# Swapping side chains on a minibinder against a DUF3253 protein

The target was a DUF3253 domain-containing protein.

Target sequence: MSQLIEDTILVLLSQVRDGESISPNDVAKTIDRENWQRELPKIRAVIIGLARQEKLQVLRKGKPIEPEGFKGVYRVRLPVAE

Starting minibinder: SERERAKALFETAAPMVEKSLERIKEGAGRMPPERVIRKLKLAARPAAFLRSLALAAGMPESVVQEVVAMGKEIESLIAENERKARALA

This is the structural model for those sequences.
């Protein structure tokens, strides 16, 4: 399951330009169109793990944030050099 | 079922991965070969994922062969850009 989520994230990130982000809702809908909301907790856990490994960045309001303890709407992107 | 999920995901993901590869190819002349390589390596994993999905879904051999060809094209383009990067070094 987590590898399927990771691979789906990479498929969706392939659709965007460098620095652009995707929504976890789109990841969920890609995996399970009819019951996508059920996927969101698993997707969040995978994203947090990848962000801790510096393989992804979690964004809120366009800014990268720490993966620990965030709440609310977020997006994800591949890491960019600052 | 597992087969049904794999088929649905393949049908959604395959055009996305194909489009991303075409965009890399169209943009390759406008970026350094090192950047092209990075984008191609990022595309290689989604392409491998498509192959696994096609197999899990029991899709026709012609579909599997198209995905295999895409993966081979990605590897060939990586090798080409690695040669360009060395020539510029």
């Amino acid at each position: 399951m987590s590898q399927l989520i990771e691979d789906t994230i990479l498929v969706l990130l392939s659709q965007v330009r460098d620095g652009e982000s995707i929504s976890p809702n789109d990841v969920a809908k890609t995996i399970d169109r009819e019951n996508w909301q059920r996927e969101l907790p698993k997707i969040r856990a995978v994203i947090i793990g990848l962000a801790r490994q510096e393989k992804l960045q979690v964004l809120r309001k366009g800014k990268p944030i720490e993966p620990e303890g965030f709440k609310g709407v977020y997006r994800v992107r591949l890491p960019v050099a600052e | 079922s597992e087969r049904e999920r794999a088929k649905a995901l393949f049908e959604t993901a395959a055009p996305m991965v194909e489009k991303s590869l075409e965009r890399i190819k169209e943009g390759a002349g406008r970026m350094p070969p090192e950047r092209v390589i990075r984008k191609l390596k990022l595309a290689a994993r989604p392409a491998a994922f498509l192959r696994s999905l096609a197999l899990a879904a029991g899709m026709p051999e012609s579909v599997v062969q198209e995905v295999v060809a895409m993966g081979k094209e990605i590897e060939s383009l990586i090798a080409e850009n690695e040669r360009k990067a060395r020539a510029l070094a």

All structures and binding effects here were computed rather than measured, and they may be mistaken.

## The binder's first two helices

The first step swapped A to E at position 56 of the binder, which seemed to enhance predicted affinity. This position lay on the second helix, and neither the alanine nor the glutamate kept a steady contact with the target, so the contacts did not explain the gain. E56 was carried forward in the best design so far.

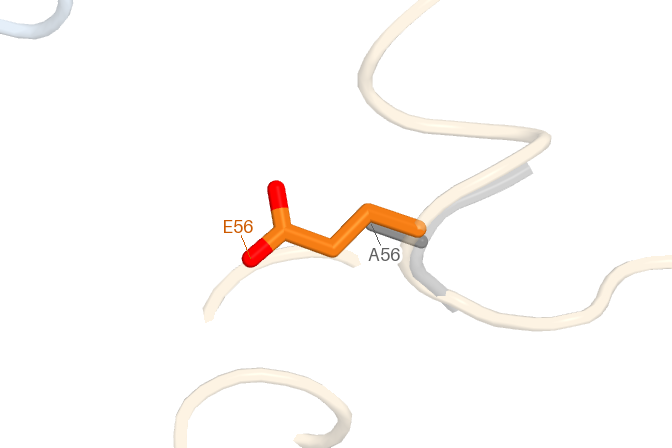
A to E at position 56, with the old side chain gray and the new one orange; target residues, blue in close-ups, were too distant to be drawn. These views use one predicted model apiece and draw its polar contacts as dashes; only those that persist from model to model count as bonds in the text.

The next step combined R to H at position 5, R to W at position 23 and F to M at position 49. What these swaps did, basically, was reduce predicted binding sharply. On the first helix, R5 had only grazed the target's M1 and L4, and R23 its S14 and Q15. On the second, F49 had rested against the target's D7 and V11. The variant could not be placed on the target with confidence. Trading a flat ring for a flexible chain may have loosened the packing, but no swap could be singled out, and all were dropped.

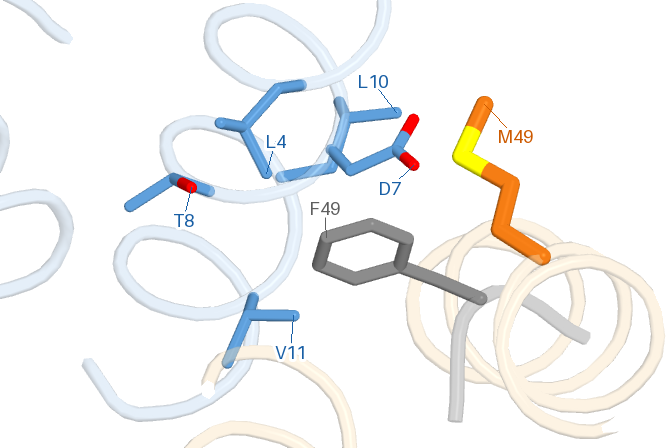
F to M at position 49, with the target's L4, D7, T8, L10 and V11.

A binder carrying L to M at position 9, V to I at position 17 and F to L at position 49 fell far short of the best design so far in modelled binding. L9 had lain against the target's L4 and T30, while V17 and F49 had both met its V11. No reliable arrangement of the complex emerged afterward. All three swaps kept a hydrophobic side chain, which suggested that shape mattered as well as greasiness at one or more of these sites.

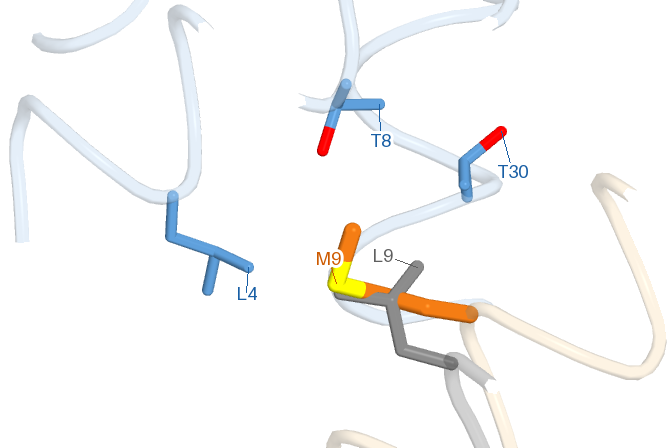
L to M at position 9, with the target's L4, T8 and T30.

Swapping R to H at position 45 rendered the binder much less potent in predicted binding. From the second helix, R45 had formed salt bridges with the target's E6 and D7 while leaning on its L10. Histidine made no such bridges and only brushed L10. Being shorter and mostly uncharged at neutral pH, it probably lacked both the reach and the charge to pair with this acidic patch. R45 stayed.

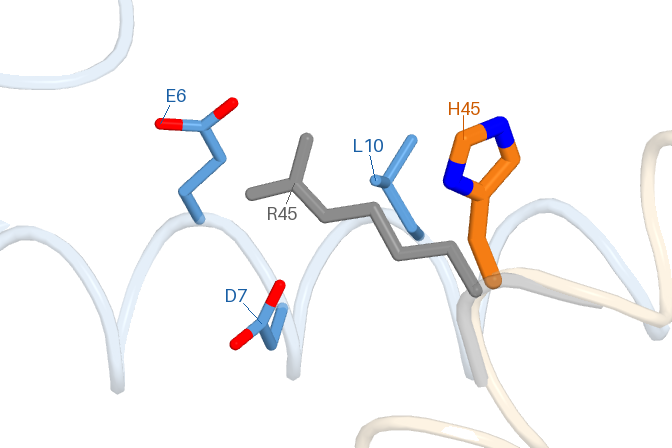
R to H at position 45, with the target's E6, D7 and L10.

Together, M to V at position 16 and F to I at position 49 seemed to diminish computed affinity greatly. M16, on the first helix, had stretched across the target's V11, L12 and Q15, with a backbone hydrogen bond to Q15, and F49 had covered its D7 and V11. The variant's position on the target was uncertain. Valine and isoleucine both branch close to the backbone and may have covered this surface less well, though the step did not separate their effects.

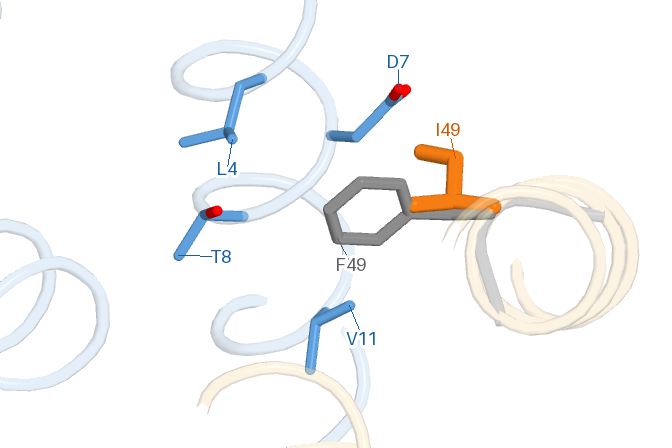
F to I at position 49, with the variant laid onto the earlier design's pose beside the target's L4, D7, T8 and V11.

Next came L to T at position 9, R to D at position 38 and K to R at position 39. Their net effect was to cut predicted binding steeply. L9 had touched the target's L4 and T30, and K39 had formed a salt bridge with its loop residue D18, while R38 had no lasting partner. The new complex was too uncertain to read. Threonine offered less hydrophobic surface, and aspartate put a negative charge beside the residue that paired with D18. Either might have hurt, as might arginine's different shape.

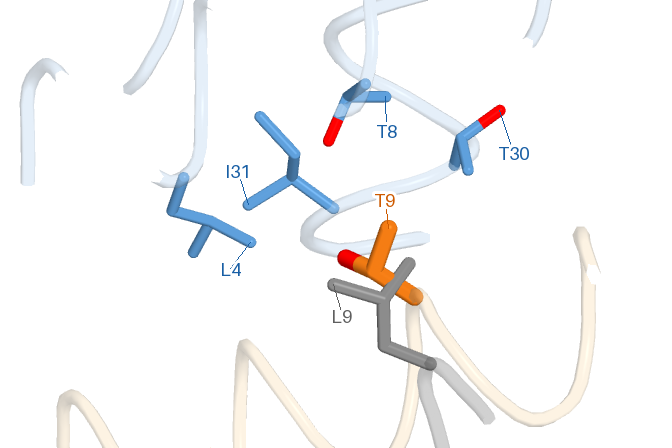
L to T at position 9, with the target's L4, T8, T30 and I31.

With L to E at position 9, P to L at position 46 and S to E at position 52, the binder was predicted to underperform the best design so far by a wide margin. P46 had sat against the target's L10 and V11, whereas S52 had made no regular contact. The variant found no dependable placement. A charge where L9 had met the target's L4 was plausibly costly, and leucine may have crowded position 46, but neither idea was tested alone.

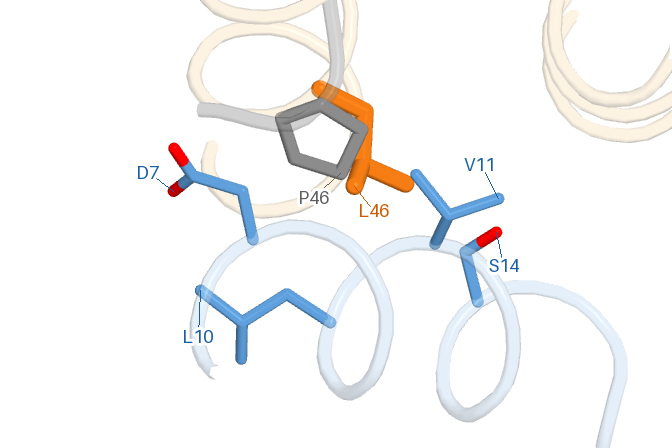
P to L at position 46, with the variant laid onto the earlier design's pose beside the target's D7, L10, V11 and S14.

## The third helix, behind the contact face

Swapping N to Q at position 81 rendered the binder neither more nor less potent in modelled binding. Neither amide engaged the target from this spot on the third helix, consistent with a conservative change away from the interface. Elsewhere, F49 picked up a contact with the target's L4, and L42 lost one with its L78. The swap was not kept, so the best design so far still differed from the start only by E56.

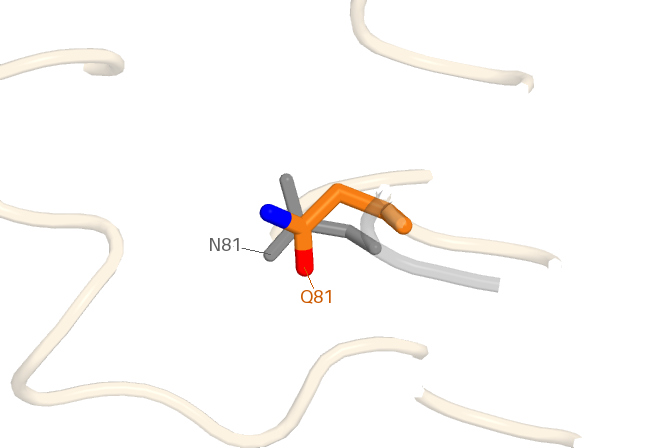
N to Q at position 81, with no target residue near enough to be drawn.

## Along the target's helix, from E6 to Q15

The pairing of L to G at position 42 with F to I at position 49 seemed to weaken predicted affinity severely. L42 had reached the target's loop residue L78, and F49 its D7 and V11, but the variant had no trustworthy bound structure. Glycine removes the side chain and tends to destabilize helices, so it may have compounded any cost of losing the ring at position 49.

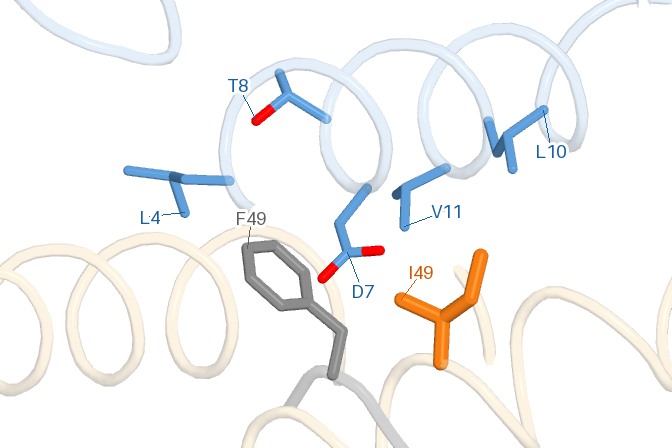
F to I at position 49, with the target's L4, D7, T8, L10 and V11.

What F to V at position 49 did on its own was greatly reduce computed binding. The ring's contacts with the target's D7 and V11 gave way to a complex that could not be modelled with confidence. This step isolated position 49, and it suggested that a small branched side chain could not fill the space of phenylalanine. The earlier losses involving methionine, leucine or isoleucine here also fitted a need for the broad ring.

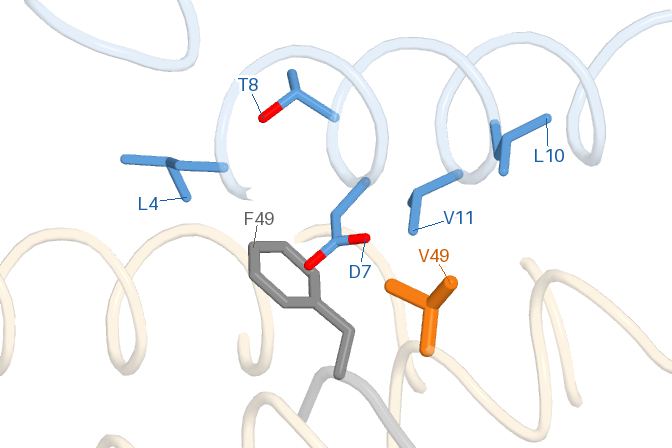
F to V at position 49, with the target's L4, D7, T8, L10 and V11.

The binder carrying V to Q at position 17 trailed far behind the best design so far in predicted binding. V17 had made a small hydrophobic contact with the target's V11, and with glutamine no clear binding mode remained. A longer, polar side chain probably fitted poorly against a valine, which could offer its amide no hydrogen bond in exchange for lost water.

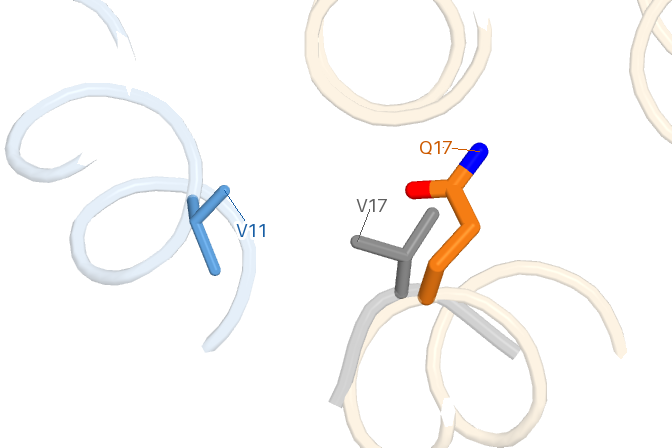
V to Q at position 17, with the variant laid onto the earlier design's pose beside the target's V11.

Swapping R to K at position 45 along with F to I at position 49 left the binder far less potent in modelled binding. R45 had bridged to the target's E6 and D7, and F49 had lain over its D7 and V11. No contacts could be assigned reliably afterward. Lysine kept the charge but not arginine's broad, hydrogen-bonding tip. Because the ring at position 49 went too, the step did not show whether lysine alone would have served.

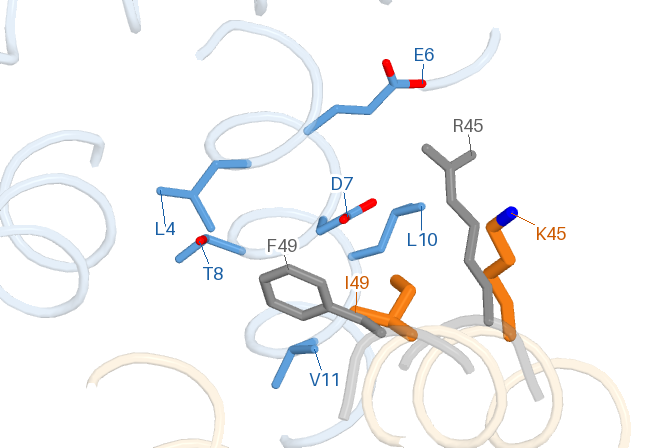
F to I at position 49 and R to K at position 45, with the target's L4, E6, D7, T8, L10 and V11.

R to L at position 45 seemed to diminish predicted affinity drastically, and the binder's placement became uncertain. Leucine might in principle have replaced arginine's packing against the target's L10, but it could not form salt bridges with E6 and D7. Taken with the histidine result, this pointed to the charged end of R45 as important.

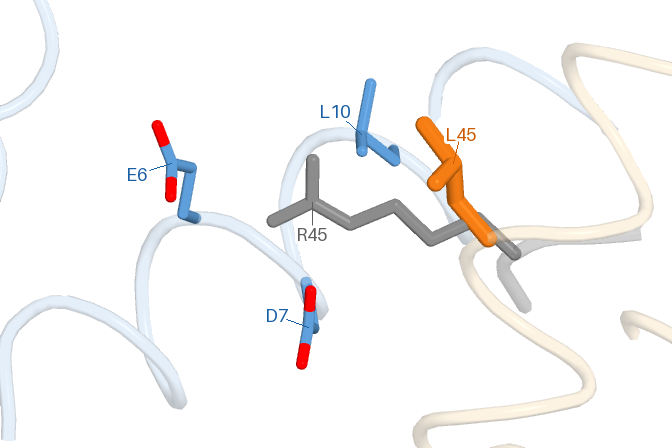
R to L at position 45, with the target's E6, D7 and L10.

What M to V at position 16 did, this time alone, was lower expected binding by a large amount. Methionine had spanned the target's V11, L12 and Q15, whereas the valine variant gave no convincing complex. Valine was probably too short to cover that stretch, and it is also less favorable in a helix. M16 was retained.

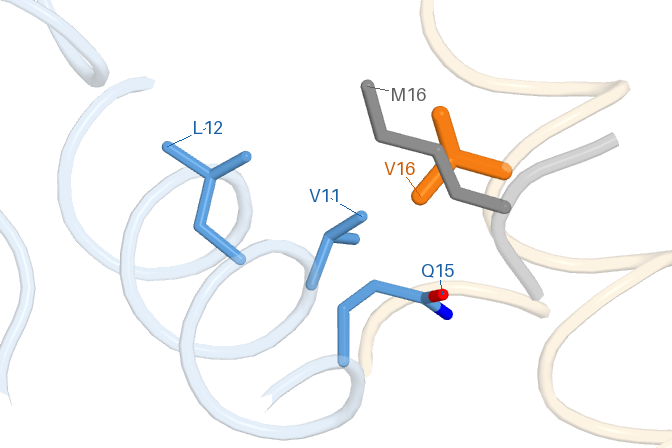
M to V at position 16, with the target's V11, L12 and Q15.

## Around the target's S14

A binder carrying S to N at position 20, L to F at position 42 and P to N at position 46 outperformed the best design so far in predicted binding. S20 had simply rested on the target's S14, and N20 added a hydrogen bond to that residue's backbone. L42 had met only the target's L78, while the larger F42 also reached its L10 and S14. N46 kept proline's contact with the target's V11 but gave up L10. Elsewhere, F49 gained the target's L4 and A13 lost its V11.

The wider aromatic contact, the new hydrogen bond and the removal of a proline from a helix were all plausible contributors, but none was isolated. All three swaps were carried forward with E56.

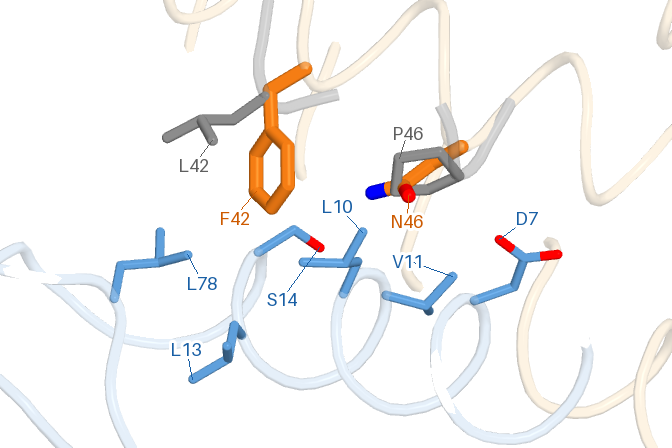
L to F at position 42 and P to N at position 46, with the target's D7, L10, V11, L13, S14 and L78.

Swapping N to D at position 20 and M to L at position 70 rendered the binder more potent in computed binding. D20 stayed against the target's S14 but lost the backbone hydrogen bond, so that bond was apparently dispensable. Position 70, on the third helix, had no stable target contact before or after. A13 regained the target's V11, while M16 and V17 lost touch with it. These shifts did not readily explain the gain, and neither swap could take the credit alone. Both joined the best design so far.

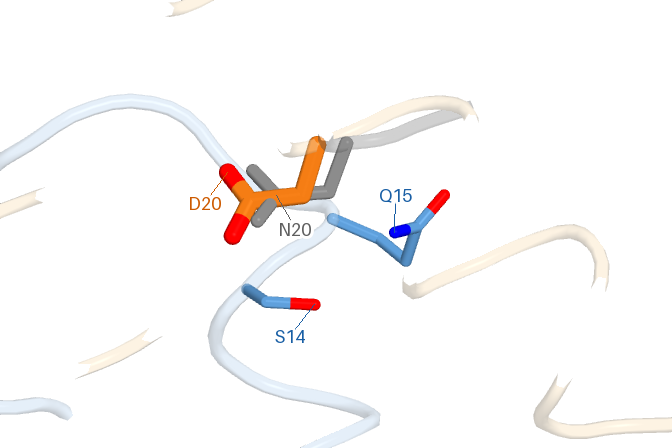
N to D at position 20, with the target's S14 and Q15.

## Around the target's L4

L to Y at position 53 seemed to erode predicted affinity heavily. L53, on the second helix, had only skimmed the target's L4, yet the tyrosine variant could not be positioned with any assurance. The bulkier ring and its hydroxyl may have crowded this edge of the interface or disturbed the binder's own packing. The swap was dropped.

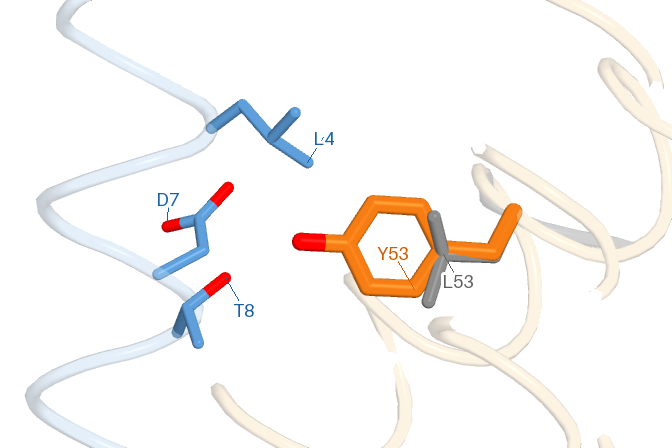
L to Y at position 53, with the variant laid onto the earlier design's pose beside the target's L4, D7 and T8.

What R to L at position 5 did, basically, was reduce modelled binding sharply. R5 had by then settled against the target's L4, and with leucine the bound arrangement was unresolved. Leucine would ordinarily suit such a hydrophobic neighbor, so that contact alone did not explain the loss. Arginine's length or charge may have mattered, and R5 stayed.

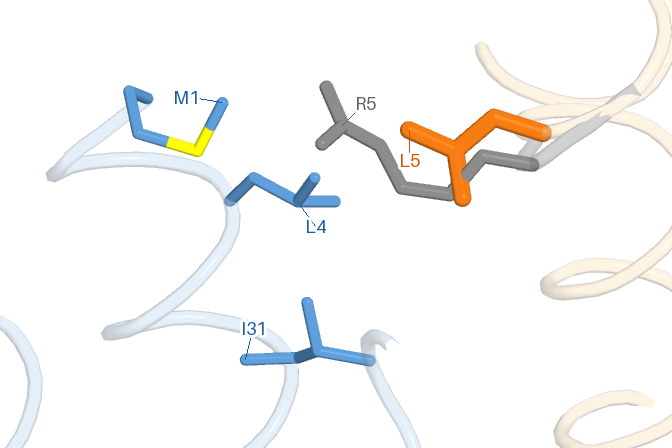
R to L at position 5, with the target's M1, L4 and I31.

## The whole interface

The best design overall carried S to D at position 20, L to F at position 42, P to N at position 46, A to E at position 56 and M to L at position 70. It was predicted to bind far better than the start, with a confidently modelled interface.

Final minibinder: SERERAKALFETAAPMVEKDLERIKEGAGRMPPERVIRKLKFAARNAAFLRSLALEAGMPESVVQEVVALGKEIESLIAENERKARALA

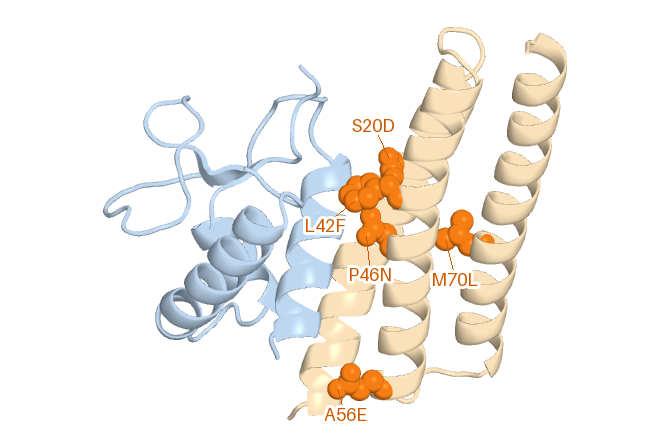
The whole final complex, with the target pale blue, the binder pale orange and the side chains that differ from the start as orange spheres.

The predictions favored a binder that laid two helices along the target's stretch from L4 to Q15. Single swaps gave the clearest support for an arginine at position 45 to pair with the target's E6 and D7, a phenylalanine at 49 to cover its L4, D7 and V11, and a long methionine at 16 to reach its L12 and Q15. They also favored keeping arginine at 5, valine at 17 and leucine at 53, and placing glutamate at 56, away from any steady contact.

Combined swaps gave less direct support for phenylalanine at 42 against the target's L10, S14 and L78, aspartate at 20 against its S14, and asparagine at 46 against its V11. The same caution applied to leucine at 9, by the target's L4 and T30, and lysine at 39, paired with its D18.

The predictions disfavored removing the positive charge at binder position 45, shrinking 16 or 49 to valine, and introducing glutamine at 17, tyrosine at 53 or leucine at 5. Even where one hydrophobic residue replaced another, reach and shape appeared to matter.